Antibody Fv substitutions against a Flavobacteriales arsenate reductase

A lysine projects from a helix of the target, arsenate reductase (thioredoxin) from unclassified Flavobacteriales, and two light-chain loops of the starting antibody gather around it. All structures and changes in binding described here are predicted by computation, and none is measured.

Target sequence: MKKIIFLCTGNSCRSQMAEGFARSILSNEISIIDSAGVKAEGVNPIAVKVMSEIGIDISRQESTEISSVDFNQFDLVVTVCDNAQRTCPIILNKKIIHKNIYDPALAKGNINNQLEIYRSVRNQIECFVKEILKNYLSLCQEIN

Starting Fv: VH: EVQLVESGGGLIQPGGSLRLSCAASGLTFSNNTISWVRQAPGKGLEWVSVIFRRGIIYYADSVKGRFTISRDNSKNTLYLQMNSLRAEDTAVYYCARGYGTPQSWGQGTLVTVSS VL: DIQMTQSPSSLSASVGDRVTITCQASQDILNSVNWYQQKPGKAPKLLIYDADSLDTGVPSRFSGSGSGTDFTFTISSLQPEDIATYYCQQTFTPEFTFGQGTRLEIK

Predicted complex (target, then binder):
């Protein structure tokens, strides 16, 4: 069983979406999926909406600070913003994967403009998570 | 242009089962998010279930565990299997395309659950 | 569950009147509200999506507004063919719940 955690600055948008995608793809029998941020800013409603558009409900996911996480229990740490990468605690003997993805919370304009930006970020995160899980599922099958 | 046609309604006793069908023309179910919505006689609309184009499914609490939504992509047909039917399930059942896109509704099929 | 509280439950108005129907969501749902018209014996028809966008072919006398928790549906000048029951629906997350409906009649 592999345990994966996704990290970003606020644990409100990008890492929440990543957790949502990973949970929708994997069963609880082969993996444990979590997320955290440098700050716990709550799950962003626009992130909830754009994930709901594709049938993934993240509205009840928790927003958690990195400081409350026992990193020893995770096999894979994924950072989705440069700030999380720079501020992530030193994690000995763990695989760390990084990709900086635009912070959709920086979007300006009316709600429709913001939704378009969040949809673009959502799609980028989906591709990234699928790539990671493809490699991770192969490792899980081999380890047994 | 899009047409949705429900069928399979009828009279059934409490505890019985029915399977509703929704056949589509002008759209492909596997590429669309489709809901079942019901309306009891003289009452308002009640959302029942949804299947997203990606295959993710949700049910209203009132039907969870008793109803099962599914689709047959080879027949471009959506199904609602209704088990353990109760009097409060009596309604016109609509198949509706409707999440973030142009809406289309079927004409509905009546299910009556009565002894 | 996100509940949608619609008011009034019924309404009588004269041709030419401005008609207003409201919907309140139990939580912030952004602009994720649709409005439907249902005539007796017919399937519902979408009028407005995403709180304020008219569906194709819907007359301009219909409009919607609001965001967050409070939403308003307006008919600027009531016509005889607007006799129907009107429903709001939240489209924010699954359990796409409807309001209770507003029955609109001509005086």

Numbering runs sequentially along each chain and follows no antibody scheme. The lysine, target K49, forms hydrogen bonds with light-chain S32 and the backbone of light-chain T91. Light-chain L30 rests against target P45, I46 and K49, while light-chain F92 covers target P45, V48 and K49 and bonds through its backbone to target S52.

The heavy chain meets the end of this helix and the following loop. Heavy-chain F52, R54, I56 and Y58 lie along the target between E53 and D57, with R54 also reaching target E126, and heavy-chain Y99 contacts target S52 and E53. Each variant is made from, and compared with, the best design so far, called the baseline.

Heavy-chain I56R, in CDR-H2, is predicted to destabilize the complex. The isoleucine lies against target G55, and the arginine keeps that contact while extending to target S24. Heavy-chain R54 also ceases to sit near the like charge of target K130. These changes look harmless or helpful, so they do not explain the result. The isoleucine stays.

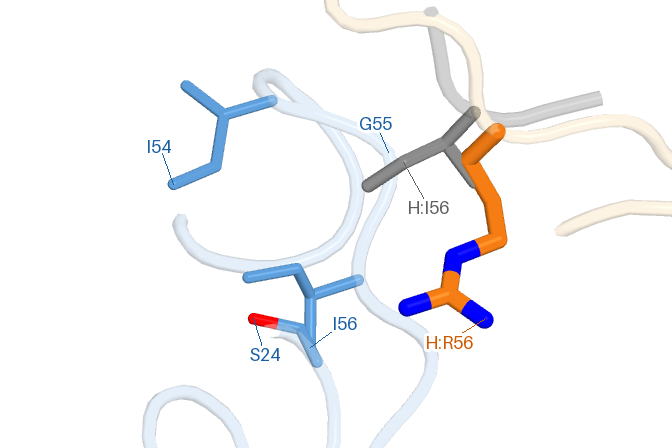
Heavy-chain I56R near target S24, I54, G55 and I56, with the old side chain gray, the new one orange and target residues blue. The close-ups each come from a single predicted structure, whose polar contacts are dashed; the description keeps to bonds found in a majority of the models.

Light-chain T93L, in CDR-L3, increases predicted affinity and enters the baseline. The threonine only grazes target V48, S52, D57 and S59, whereas the leucine settles against V48. This nonpolar contact may outweigh the losses elsewhere: heavy-chain Y58 gives up its packing and hydrogen bond at target D57, and heavy-chain Y99 its hydrogen bond to target S52.

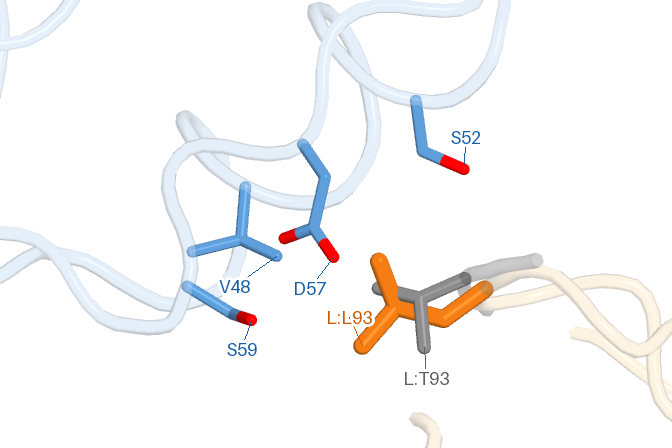
Light-chain T93L with target V48, S52, D57 and S59.

Heavy-chain Y58H, in CDR-H2, is predicted to be neutral. Histidine preserves the tyrosine's hydrogen bond to the backbone of target G55 but no longer lies against that residue. A smaller aromatic ring with a polar group appears to be adequate here. With nothing gained, the baseline keeps the tyrosine.

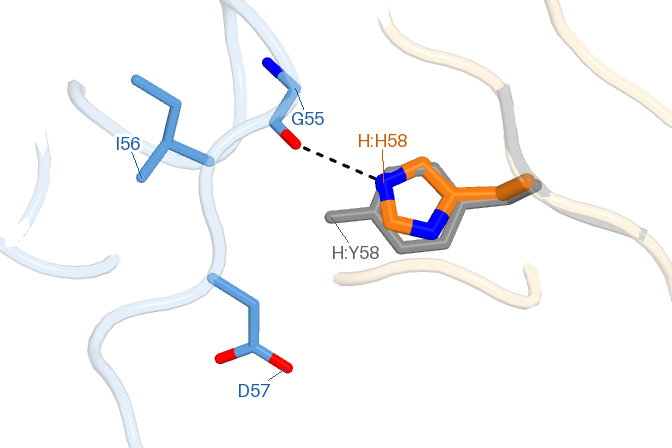
Heavy-chain Y58H beside target G55, I56 and D57.

Heavy-chain F52A, also in CDR-H2, is expected to give a much weaker binder and is dropped. The phenylalanine spreads over target E53, I54 and G55, where the glycine leaves the backbone accessible to a flat ring. The alanine variant cannot be placed reliably on the target, plausibly because a methyl group covers so little of this surface.

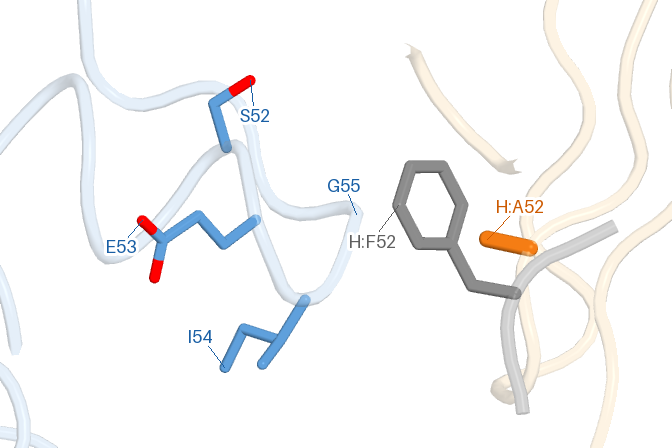
Heavy-chain F52A with target S52, E53, I54 and G55.

With heavy-chain F52L, predicted affinity decreases sharply. Leucine retains much more nonpolar bulk than alanine, yet it too yields no dependable model of the complex. The stretch from target E53 to G55 seems to call for the size or flatness of the ring as well as its hydrophobicity. The phenylalanine is retained.

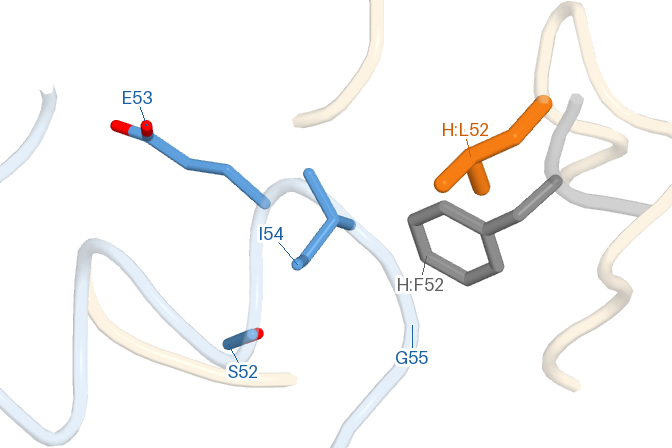
Heavy-chain F52L alongside the target stretch from S52 to G55.

Heavy-chain F52V + light-chain F92I is predicted to be strongly deleterious and is not kept. Branched aliphatic side chains replace both the CDR-H2 ring over target E53 to G55 and the CDR-L3 ring over target V48 and K49, and the binding mode becomes uncertain. The earlier results at heavy-chain F52 suggest that the valine could suffice, so the isoleucine's share is unknown.

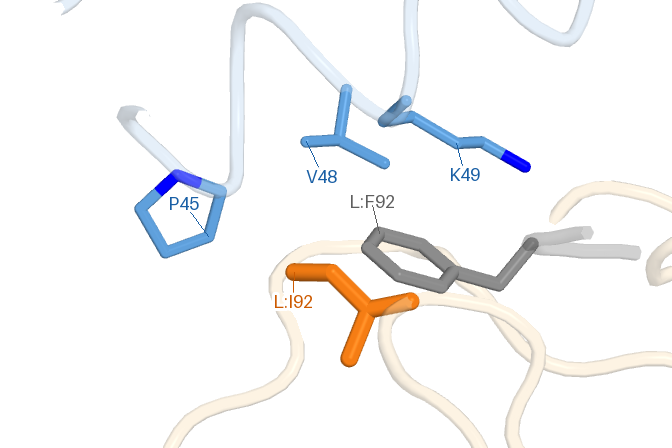
Light-chain F92I with target P45, V48 and K49.

Light-chain F96H, in CDR-L3, is predicted to stabilize the complex and is carried forward. The phenylalanine only brushes target S52, and the histidine has no consistent target contact, so the benefit is probably indirect. Heavy-chain Y58 regains its hydrogen bond to the backbone of target D57, and target K49 gains packing from light-chain S32 and a side-chain hydrogen bond from light-chain T91. Light-chain L93, however, loses its packing against target V48.

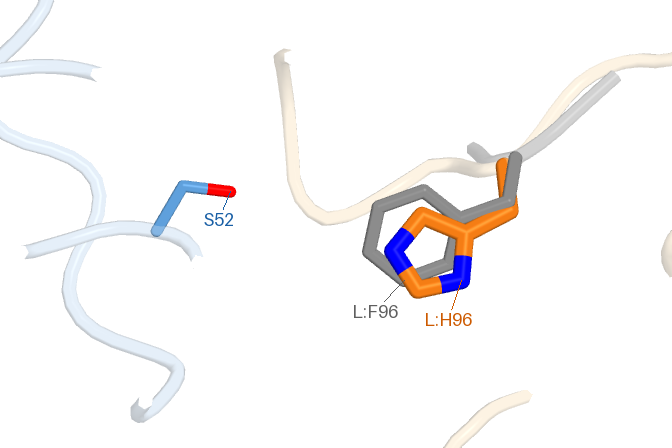
Light-chain F96H near target S52.

Heavy-chain G100S, in CDR-H3, makes a poorer predicted binder, and the glycine remains. Neither residue touches the target consistently, so the contacts offer no explanation. Glycine may permit a loop shape or a tight fit that serine cannot easily adopt.

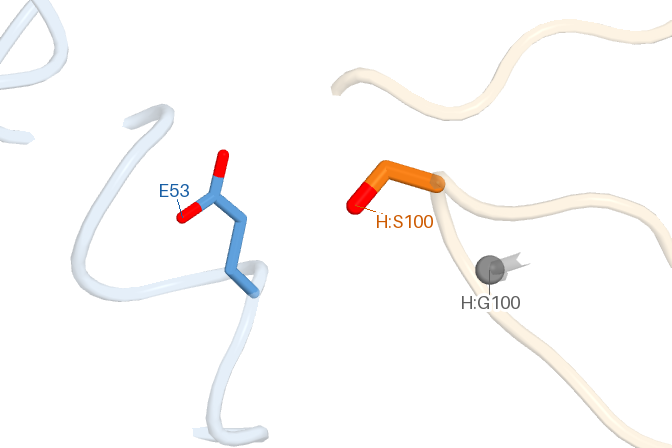
Heavy-chain G100S near target E53, with the old binder superimposed on the new pose.

Light-chain L30M + F92Y, spanning CDR-L1 and CDR-L3, decreases predicted affinity. Both residues keep their earlier contacts, while the methionine also reaches target I111 and the tyrosine adds a hydrogen bond to the backbone of target P45. Nearby, however, light-chain N31 loses a hydrogen bond to target N112, and target K49 loses both its packing with light-chain S32 and its bond to the backbone of light-chain T91. The longer side chains may disturb the fit around the lysine, though neither can be singled out. The baseline is unchanged.

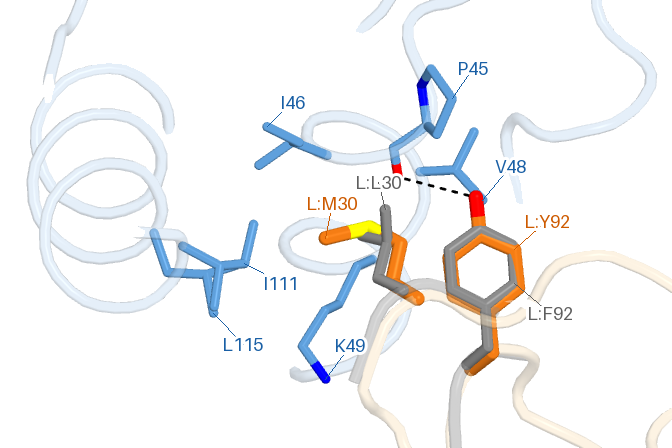
Light-chain L30M + F92Y with target P45, I46, V48, K49, I111 and L115.

Heavy-chain Y58Q is predicted to destabilize the complex greatly and is discarded. In this baseline, the tyrosine lies against target G55 and D57 and bonds to the backbone of each. Glutamine keeps only the bond to G55. Histidine managed with that bond alone in an earlier baseline, which suggests that a rigid ring supplies something a flexible amide side chain does not.

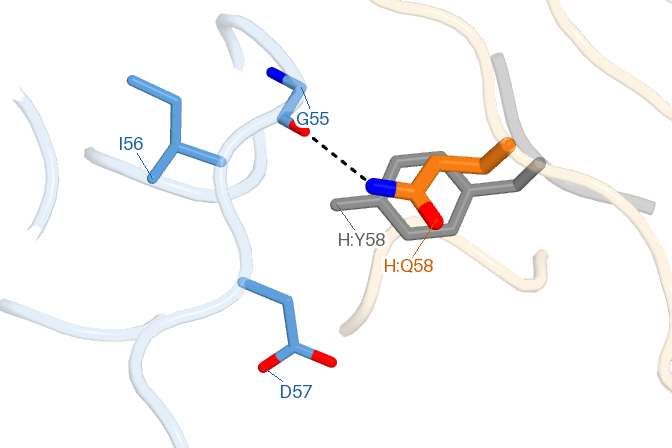
Heavy-chain Y58Q at the target loop containing G55, I56 and D57.

Heavy-chain F52L + Y99K is a far poorer predicted binder, and neither substitution is kept. The ring over target E53 to G55 is removed, and a CDR-H3 tyrosine that only skims target K49 becomes positively charged. No reliable bound arrangement emerges. Repulsion from K49 is possible, but F52L alone already carries a large predicted penalty, so little can be concluded about Y99K.

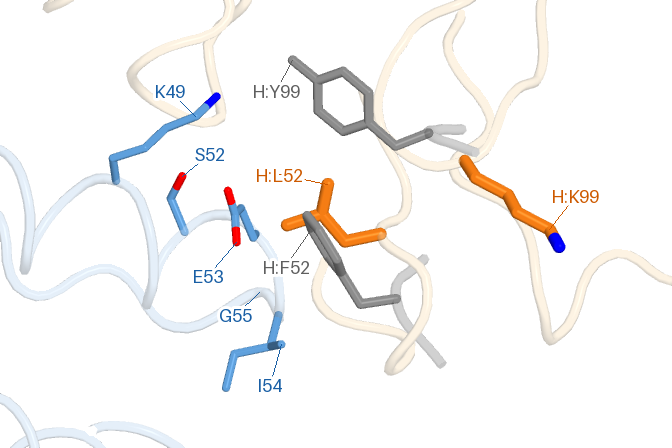
Heavy-chain F52L + Y99K with target K49 and S52 to G55.

Light-chain F92E causes a large decrease in predicted affinity. The phenylalanine covers target P45, V48 and K49, and with glutamate the antibody has no well-defined position on the target. Although a carboxylate could in principle pair with the lysine, the proline, valine and lysine stem form a nonpolar patch that probably suits a ring much better. The baseline keeps the phenylalanine.

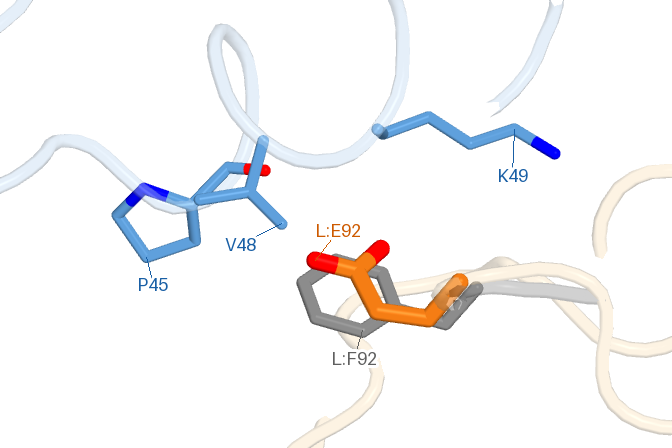
Light-chain F92E beside target P45, V48 and K49.

Heavy-chain Y58H, now on the baseline containing light-chain F96H, again leaves predicted affinity about the same and is not adopted. Histidine bonds to the backbone of target G55 but lacks the tyrosine's packing and its bond to target D57. Glutamine makes the same contact and fares far worse, so contacts alone do not separate them. The aromatic ring is a plausible difference.

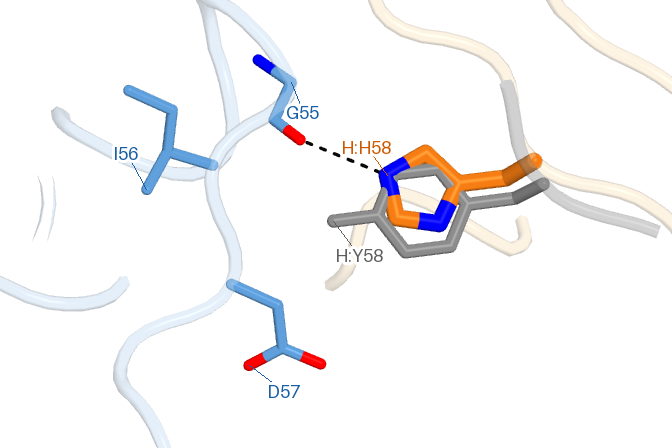
Heavy-chain Y58H with target loop residues G55, I56 and D57.

Light-chain T91N, in CDR-L3, is expected to give a far weaker binder and is set aside. The threonine hydrogen-bonds to target K49 through both backbone and side chain. Asparagine is also polar, but the modelled complex is too uncertain to assign its contacts. Its amide may present the acceptor at an unsuitable distance or angle for the lysine.

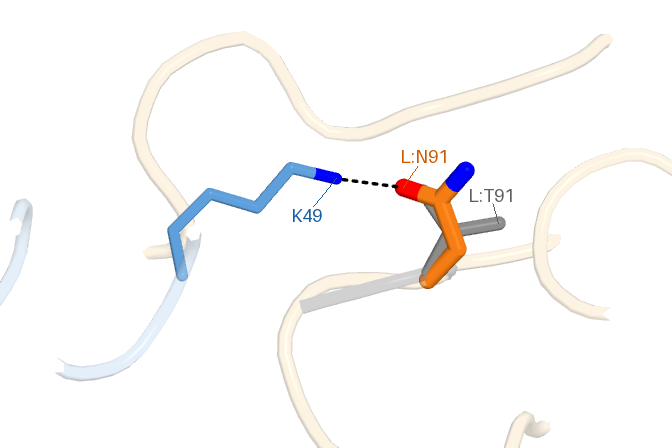
Light-chain T91N next to target K49.

Heavy-chain Y58K is predicted to be deleterious, so the tyrosine stays. The lysine makes only glancing contact with target G55, forfeiting the packing and backbone hydrogen bonds at G55 and D57. This fits a preference for a ring, although the contacts do not explain why lysine costs less than glutamine.

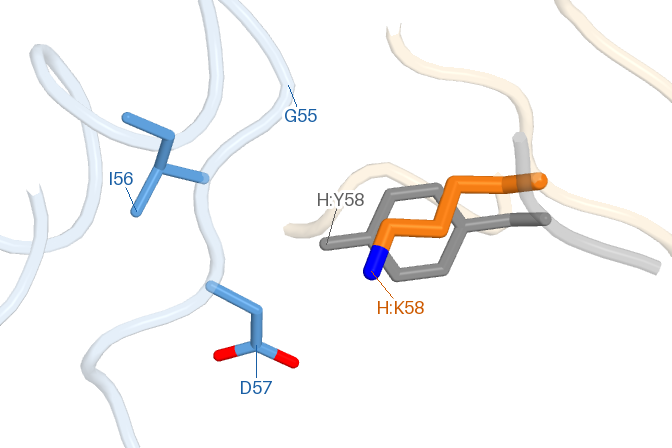
Heavy-chain Y58K near target G55, I56 and D57.

Heavy-chain R53P + light-chain T91H is a better predicted binder and becomes the baseline. The histidine maintains both backbone and side-chain hydrogen bonding to target K49, although light-chain S32 loses its own bond to that lysine. At heavy-chain position 53, neither arginine nor proline has a lasting target contact. Proline may stiffen CDR-H2, or the imidazole may meet the lysine at a favorable angle, but neither substitution is tested alone and the gain belongs to the pair.

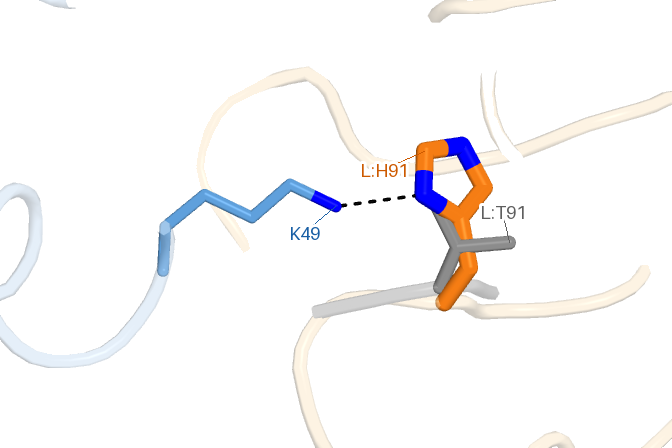
Light-chain T91H with target K49.

Heavy-chain R54Y, in CDR-H2, is predicted to destabilize the complex severely and is not retained. The arginine lies against target I54 and forms a salt bridge with target E126. Tyrosine cannot supply that charge pairing, which is a likely reason why the variant has no trustworthy placement on the target.

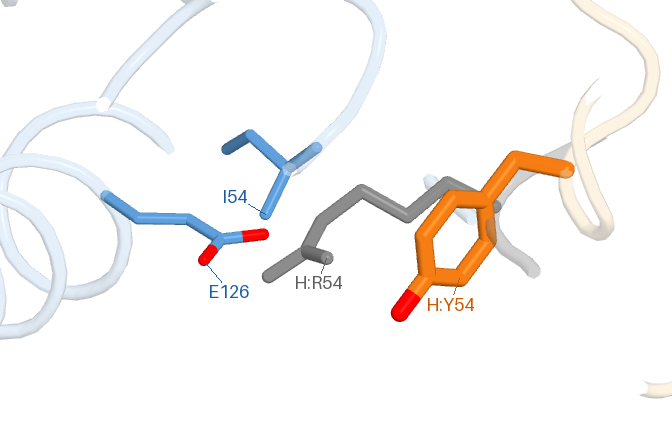
Heavy-chain R54Y with target I54 and E126.

The best design overall carries heavy-chain R53P and light-chain T91H + T93L + F96H. It is expected to be a much stronger binder than the starting Fv, and its interface is modelled with confidence.

Final Fv: VH: EVQLVESGGGLIQPGGSLRLSCAASGLTFSNNTISWVRQAPGKGLEWVSVIFPRGIIYYADSVKGRFTISRDNSKNTLYLQMNSLRAEDTAVYYCARGYGTPQSWGQGTLVTVSS VL: DIQMTQSPSSLSASVGDRVTITCQASQDILNSVNWYQQKPGKAPKLLIYDADSLDTGVPSRFSGSGSGTDFTFTISSLQPEDIATYYCQQHFLPEHTFGQGTRLEIK

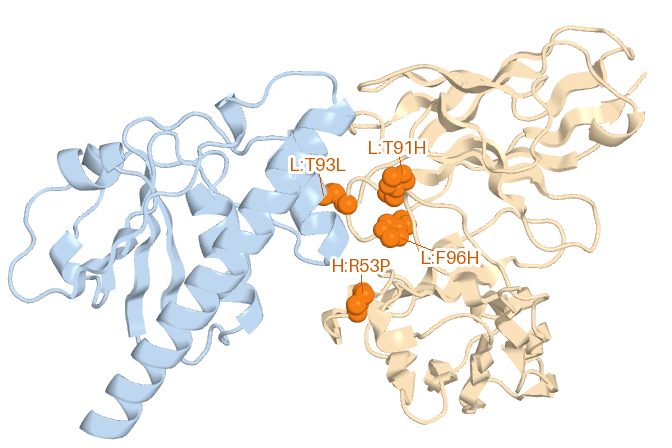
The whole final complex, with the target pale blue, the binder pale orange and side chains that differ from the start as orange spheres.

On the heavy chain, the predictions favor phenylalanine at position 52 over target E53 to G55, and arginine at 54 to pair with target E126. Position 58 appears to need an aromatic hydrogen-bond donor, tyrosine or histidine, facing the backbone of target G55. Isoleucine is preferred to arginine at heavy-chain 56, and glycine to serine at heavy-chain 100.

On the light chain, they favor phenylalanine at 92 across target P45, V48 and K49, flanked by leucine at 30, with histidine or threonine at 91 to hydrogen-bond to the lysine. Leucine at 93 and histidine at 96 are each predicted to help, although neither has a steady target contact in the final model, so positions bordering the interface also matter.

The predictions argue most strongly against replacing heavy-chain F52 with smaller aliphatic residues, exchanging heavy-chain R54 for uncharged tyrosine, or placing a negative charge at light-chain 92. Polarity alone also appears insufficient at the hydrogen-bonding positions, where glutamine at heavy-chain 58 and asparagine at light-chain 91 are both strongly disfavored.